Interviewer: What is the target?

Designer: It is a T9SS C-terminal target domain-containing protein from Chryseobacterium nematophagum, possibly just one domain of it. The binder is a nanobody.

Interviewer: The target sequence is MCSASINVLGLHDIAGVKNDIVDIFPTPTKDLITILSNENLKSYNIFDESGKMVLSFFFKGNKKEIDLSILKPGDYIIMIETETKTINKKIIKQ

The starting nanobody is QVQLQESGGGLVQPGGSLRLSCTASESISSVNLMGWYRQISGKERELVARISTGSDVADYSDSVKGRFTITRDNTKNTVYLQMNSLKRGDTAVYYCNAIKLGLDGAEKIWGQGTQVTVSS

Backbone model:
Amino acid sequence: MCSASINVLGLHDIAGVKNDIVDIFPTPTKDLITILSNENLKSYNIFDESGKMVLSFFFKGNKKEIDLSILKPGDYIIMIETETKTINKKIIKQ
Amino acid sequence: QVQLQESGGGLVQPGGSLRLSCTASESISSVNLMGWYRQISGKERELVARISTGSDVADYSDSVKGRFTITRDNTKNTVYLQMNSLKRGDTAVYYCNAIKLGLDGAEKIWGQGTQVTVSS
């Protein structure tokens, strides 16, 4: 009777799990984004429009807050590695 | 398809150093990042270090920060892992890895691995 894994997910709708195992918000953002995941996370990696990696971080957990204030305004791709897969999402930095 | 060849593994005493090399079969600018994973016997493969192919942005797992340094030489299509202050817990097969971004994820390209053994 352990529910710790449910408490750490933060994702509310099971229908959302069918489409995304990772949620990233807000986008657009001025400063901060949050990653929430149903699975343990292994890394996030942020690339600018030219494909150049500008931030990278290795960590464990289901939630991570990221400070993007050092990045110039623009469009970015975040590549997130989970236990099972690699997922790309678009981020808009204002 | 990019192919990766590791070298530089071997036997070293605790506190010693090794430098691993990973040479790509074509320009590393054709992929977005390169790095090193390791597999300690009986465990799953884990991230060690990662570097952008287009910048000097790099990151490291907590277990190796301050001891390992990843660098690259684009003219030789090679990334390096300088491993200092080696510990017995660093004993593993080290795999070079390259990642190319795709539509909804990334293609991971692996080398064959090189054994690093830290033992007295």
């Amino acid at each position: 009777m352990c529910s710790a894994s449910i408490n750490v997910l933060g994702l509310h709708d099971i229908a959302g799990v069918k489409n995304d195992i990772v949620d990233i918000f807000p986008t657009p953002t001025k400063d901060l984004i949050t990653i929430l995941s149903n699975e343990n996370l292994k890394s996030y990696n942020i690339f600018d429009e030219s494909g150049k990696m500008v931030l990278s971080f290795f960590f464990k957990g289901n939630k991570k807050e990221i400070d993007l204030s050092i990045l110039k305004p623009g469009d970015y791709i975040i590549m997130i590695e989970t236990e099972t897969k690699t997922i790309n999402k678009k981020i808009i930095k204002q | 398809q990019v192919q990766l060849q590791e070298s530089g593994g071997g036997l070293v005493q605790p506190g010693g150093s090794l430098r691993l090399s990973c040479t790509a079969s074509e320009s590393i600018s054709s992929v977005n990042l390169m790095g090193w994973y390791r597999q300690i016997s009986g465990k799953e493969r884990e991230l060690v270090a990662r570097i952008s192919t287009g910048s000097d942005v790099a990151d490291y797992s907590d277990s190796v920060k301050g001891r390992f340094t990843i660098t690259r030489d684009n003219t030789k299509n090679t990334v390096y892992l300088q491993m200092n202050s080696l510990k017995r817990g660093d004993t593993a097969v080290y795999y070079c890895n390259a990642i190319k971004l795709g539509l909804d994820g990334a293609e991971k390209i692996w080398g064959q691995g090189t054994q690093v053994t830290v033992s007295s």

Where does it sit?

Designer: On a surface made mostly of strands. The target offers hydrophobic Phe47, Met53, Phe58 and Met79 alongside polar Asn45, Glu81 and Asn88. Numbering runs sequentially along each chain, without an antibody scheme. All structures and outcomes here come from computation, and none is measured.

Interviewer: What happens with valine 57 to isoleucine in CDR2, plus alanine 106 to serine and lysine 108 to tryptophan in CDR3?

Designer: Predicted affinity falls, and the candidate has no reliable pose. Originally, Val57 packs against target Met53, Val54 and Leu55, Ala106 against Met79 and Thr86, and Lys108 forms a salt bridge with Glu81. Tryptophan cannot supply that charge, though any of the mutations could be responsible.

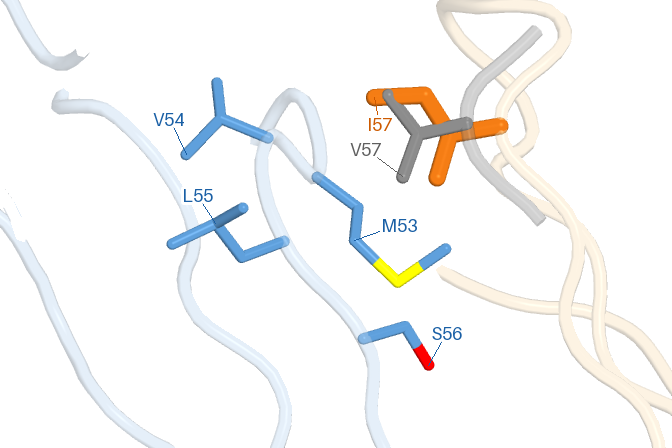
Valine 57 to isoleucine near target Met53, Val54 and Leu55, with the old side chain gray, the new one orange and target residues blue. Only one of the repeated predictions is pictured each time, with dashes for its possible hydrogen bonds; the text goes by what most predictions agree on, which may be fewer bonds.

Interviewer: How about isoleucine 51 to leucine, glycine 54 to asparagine and valine 57 to threonine, all in CDR2?

Designer: Together they are predicted to be deleterious. Ile51 and Gly54 only graze target Met53 and Lys52, respectively, while threonine puts a hydroxyl into Val57's hydrophobic contact. That may be costly, but the complex is too uncertain to tell.

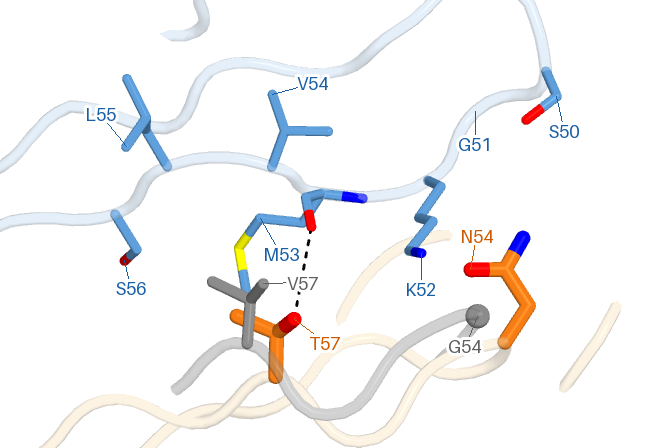
Valine 57 to threonine and glycine 54 to asparagine beside target Lys52 through Leu55.

Interviewer: And leucine 101 to isoleucine alone, in CDR3?

Designer: Predicted affinity is lower than for the starting design. Leu101 rests on target Phe47 and Met79. Isoleucine is similarly greasy but branches closer to the backbone, which may fit poorly in these surroundings. Its own contacts remain unresolved.

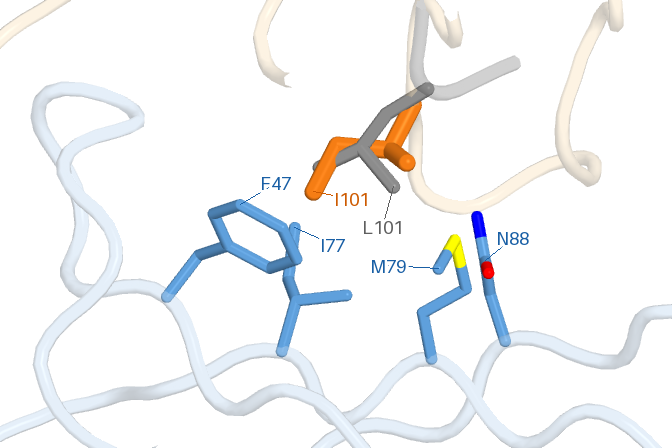
Leucine 101 to isoleucine near target Phe47, Ile77 and Met79.

Interviewer: What about glycine 105 to threonine, in the same loop?

Designer: The mutation is predicted to be deleterious. The backbone of Gly105 hydrogen-bonds to target Asn88, and threonine might restrict the loop shape that allows this. No dependable pose emerges to check that idea.

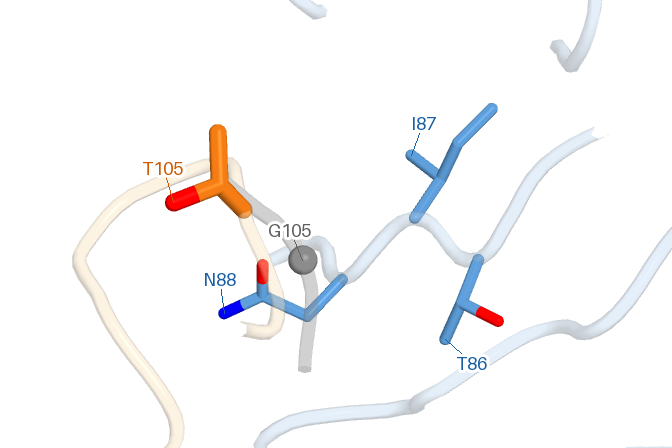
Glycine 105 to threonine beside target Thr86, Ile87 and Asn88.

Interviewer: What does serine 55 to isoleucine do in CDR2?

Designer: Predicted affinity falls, leaving the binder's placement uncertain. Ser55 hydrogen-bonds to the backbone of target Met53, and a larger side chain without a hydroxyl probably suits that spot less well.

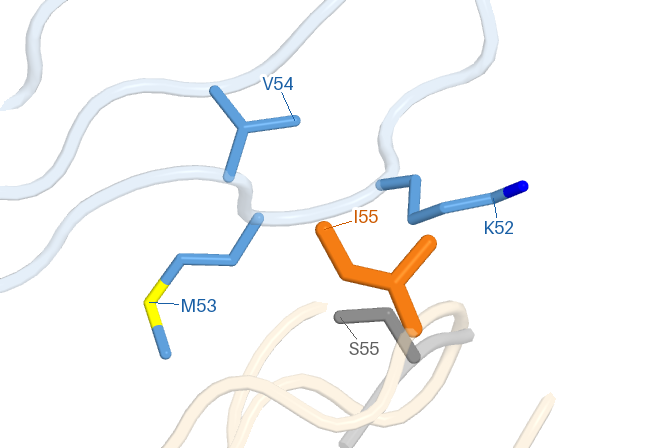
Serine 55 to isoleucine, overlaid on the earlier pose near target Lys52, Met53 and Val54.

Interviewer: Take leucine 33 to valine in CDR1, with aspartate 104 to tyrosine in CDR3.

Designer: Predicted affinity is lower, so the starting design remains the current lead. Leu33 packs against target Asn45 and Phe47, whereas Asp104 just brushes Asn88. Without a credible pose, the shorter hydrophobe and the added ring cannot be judged separately.

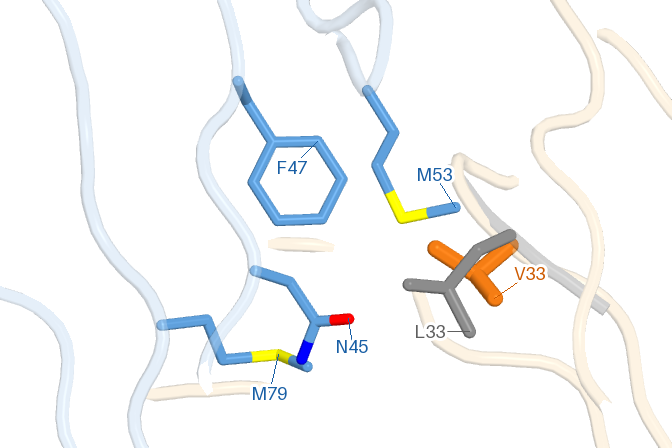
Leucine 33 to valine near target Asn45, Phe47 and Met53.

Interviewer: What about leucine 33 to alanine, leucine 101 to isoleucine and leucine 103 to tyrosine?

Designer: Predicted affinity rises sharply, and this candidate becomes the current lead. Ala33 packs on target Met53 in place of Asn45 and Phe47. Ile101 keeps Phe47 and Met79 and adds Ile77, while position 103 makes no lasting contact before or after. Binder Lys108 gains a hydrogen bond to Thr86, although Arg50 loses one to Ser43, Val57 leaves Met53 and Ala106 leaves Thr86.

Since isoleucine alone lowers predicted affinity, its surroundings evidently matter. Perhaps alanine makes room for the hydrophobic surfaces to settle differently, but no single mutation can take the credit.

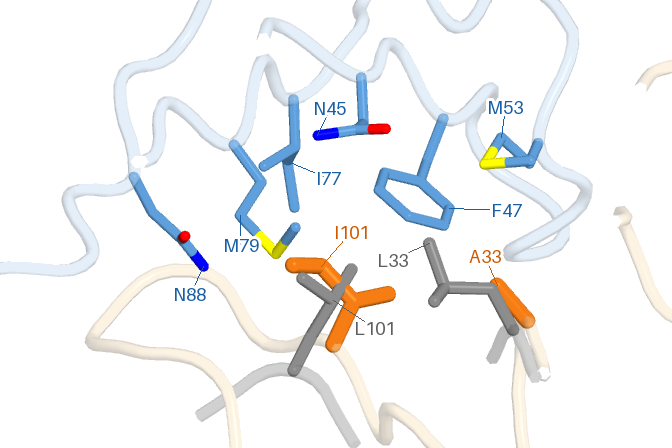
Leucine 33 to alanine and leucine 101 to isoleucine among target Phe47, Met53, Ile77 and Met79.

Interviewer: From there, what of arginine 50 to histidine and serine 52 to valine in CDR2, with tyrosine 103 to methionine?

Designer: Predicted affinity falls steeply, with no convincing pose. In the current lead, Arg50 hydrogen-bonds to target Asn45, packs on Met53 and Phe58, and forms a salt bridge with Glu81. Histidine is shorter and mostly uncharged. Valine also lacks the hydroxyl of Ser52, which bonds to the Met53 backbone. Either loss could matter, while Tyr103 has no steady contact to lose.

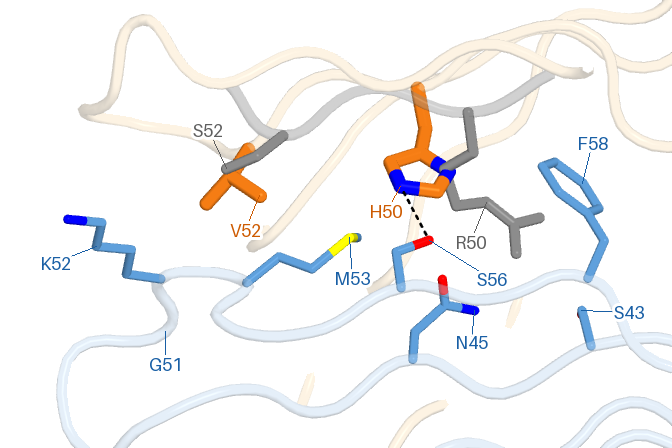
Arginine 50 to histidine and serine 52 to valine near target Asn45, Met53 and Phe58.

Interviewer: And serine 52 to isoleucine by itself?

Designer: It is predicted to be strongly deleterious, and the model cannot place the binder reliably. Ser52 both packs against target Met53 and hydrogen-bonds to its backbone. Isoleucine probably crowds that contact while removing the polar partner.

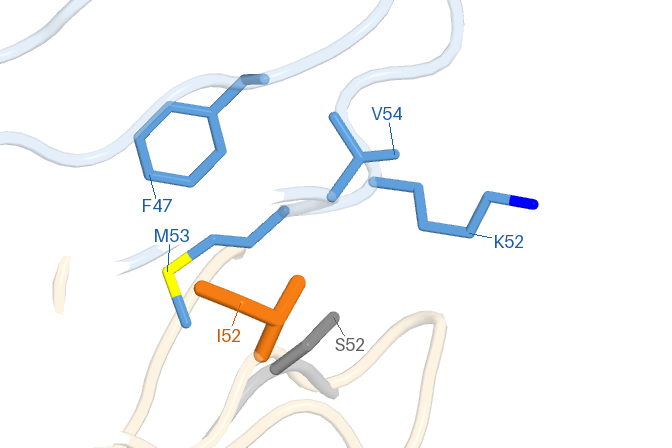
Serine 52 to isoleucine, overlaid on the earlier pose beside target Lys52, Met53 and Val54.

Interviewer: How does serine 52 to leucine compare?

Designer: Predicted affinity is far lower than the current lead's, again without a trustworthy pose. Moving the branch outward does not help, suggesting that the contact with target Met53 depends on serine's small size, its hydroxyl, or both.

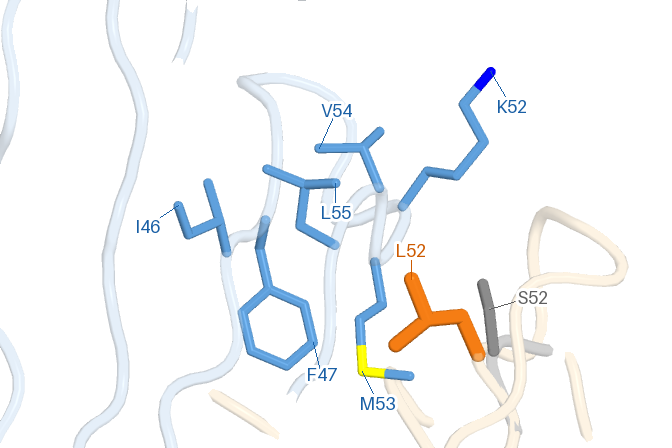
Serine 52 to leucine, overlaid on the earlier pose near target Phe47 and Met53.

Interviewer: What about serine 55 to glutamate, aspartate 59 to tyrosine and glycine 102 to proline?

Designer: Predicted affinity falls a long way. In the current lead, Ser55 touches target Lys52 and bonds to the Met53 backbone. Asp59 lies against Ser56, Phe57 and Phe58, bonding to the Phe58 backbone, and Gly102's backbone bonds to Asn88. All these hydrogen bonds are at risk, but the uncertain structure cannot show which matters.

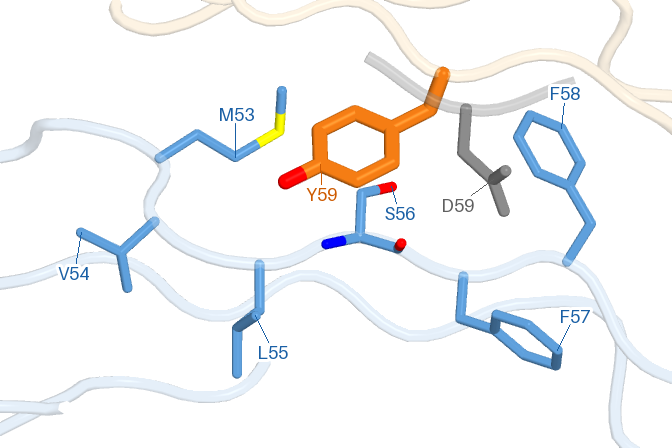
Aspartate 59 to tyrosine beside target Ser56, Phe57 and Phe58.

Interviewer: And serine 52 to histidine with glycine 102 to serine?

Designer: The pair is predicted to be highly deleterious and yields no clear binding mode. Histidine can hydrogen-bond, but its ring may be too bulky for serine's place against target Met53. A disturbance of Gly102's bond to Asn88 could also contribute.

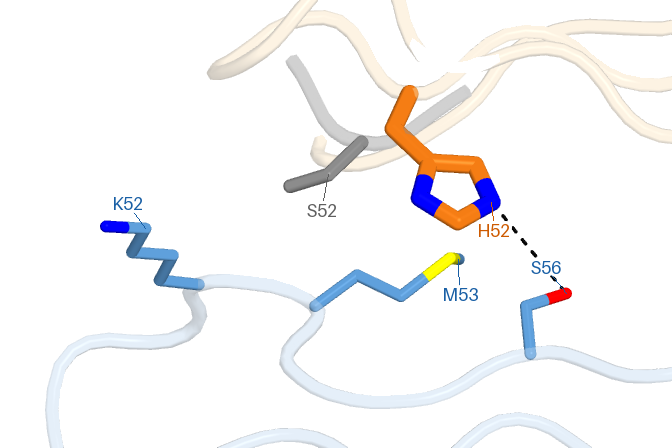
Serine 52 to histidine near target Lys52, Met53 and Ser56.

Interviewer: What comes of asparagine 32 to glycine in CDR1, with glycine 102 to leucine?

Designer: Predicted affinity is higher, and both mutations join the current lead. Asn32 packs on target Phe47 and bonds to the Gly51 backbone, whereas Gly32 makes a backbone-to-backbone hydrogen bond with Met53. Binder Ser29 gains a backbone bond to Lys52, Ala33 reaches Phe47, and Arg50 packs on Asn45.

In exchange, Leu102 gives up Asn88 and finds no steady partner, Ser55 loses Lys52 and its Met53 bond, and Ile101 leaves Met79. Glycine plausibly lets CDR1 lie closer to the target's backbone, though neither mutation appears alone.

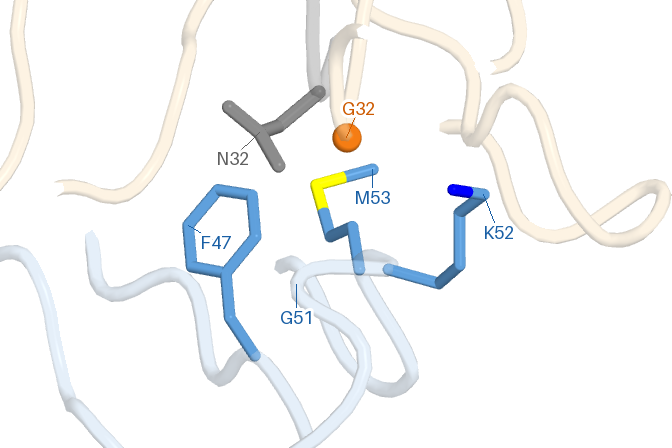
Asparagine 32 to glycine beside target Phe47, Gly51, Lys52 and Met53.

Interviewer: How does glycine 54 to glutamine fare on that design?

Designer: Predicted affinity falls. Glutamine packs on target Lys52, which glycine hardly reaches, and binder Ser55 regains its bond to Met53. However, Ser29 loses its backbone bond to Lys52, so the new packing may come at CDR1's expense.

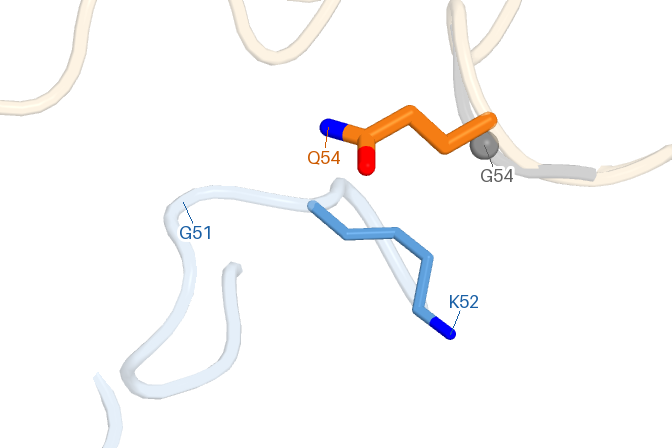
Glycine 54 to glutamine near target Gly51 and Lys52.

Interviewer: And glycine 105 to threonine, now on the current lead?

Designer: Here it is predicted to be beneficial, and it is kept. Both residues only skim target Asn88, so the contacts do not explain the gain. Gly105 no longer has the hydrogen bond it makes in the starting design, which may be why replacing it is now tolerated.

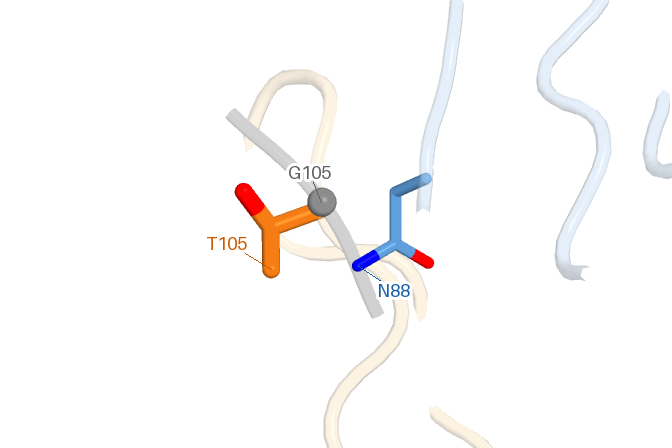
Glycine 105 to threonine beside target Asn88.

Interviewer: What about serine 52 to leucine with isoleucine 101 to serine?

Designer: Predicted affinity is much lower, and the pose becomes unreliable. Ile101 packs on target Phe47, Gly51 and Ile77, a largely nonpolar patch that serine would cover poorly. But leucine removes Ser52's bond to Met53 and is already unfavorable alone, so serine's share is unknown.

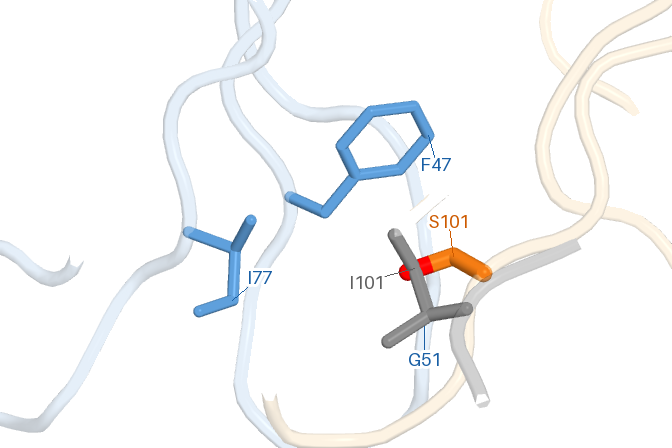
Isoleucine 101 to serine near target Phe47, Gly51 and Ile77.

Interviewer: Which design comes out best overall?

Designer: The one carrying Gly32, Ala33, Ile101, Leu102, Tyr103 and Thr105. Its predicted affinity is far higher than at the start, and its interface is modelled with confidence.

Its sequence is QVQLQESGGGLVQPGGSLRLSCTASESISSVGAMGWYRQISGKERELVARISTGSDVADYSDSVKGRFTITRDNTKNTVYLQMNSLKRGDTAVYYCNAIKILYDTAEKIWGQGTQVTVSS

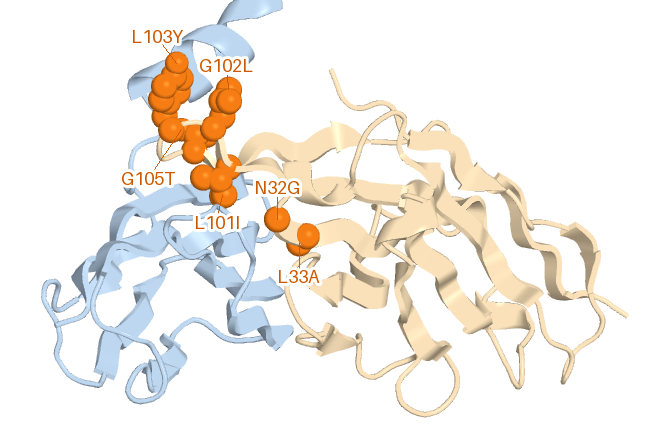
The final complex, with the target pale blue, the binder pale orange and side chains that differ from the start as orange spheres.

Interviewer: So what does this target want from a binder?

Designer: The predictions favor close backbone contact along target Lys52 and Met53, made by binder Ser29, Val31 and Gly32, with small Ala33 against Phe47 and Met53. The clearest side-chain preference is serine at binder position 52, where every larger replacement tried accompanies a steep predicted loss.

Hydrophobic binder residues cover the nonpolar surface: Ile99 and Ile101 lie over target Phe47, Ile77 and Met79, Val57 meets Val54 and Leu55, and framework Leu47 meets Phe58. Target Glu81 takes positive charges from binder Arg50 and Lys108, plus a hydrogen bond from Tyr37. Binder Asp59 bonds to the Phe58 backbone, and Ala106's backbone to Asn88. These roles rest mainly on modelled contacts rather than isolated mutations.

The predictions argue against bulk at binder positions 52, 54 and 55 and, less directly, against removing Glu81's charged partners. They also favor judging CDR3 mutations in context, since Ile101 and Thr105 each lower predicted affinity in the starting design yet belong to the best one.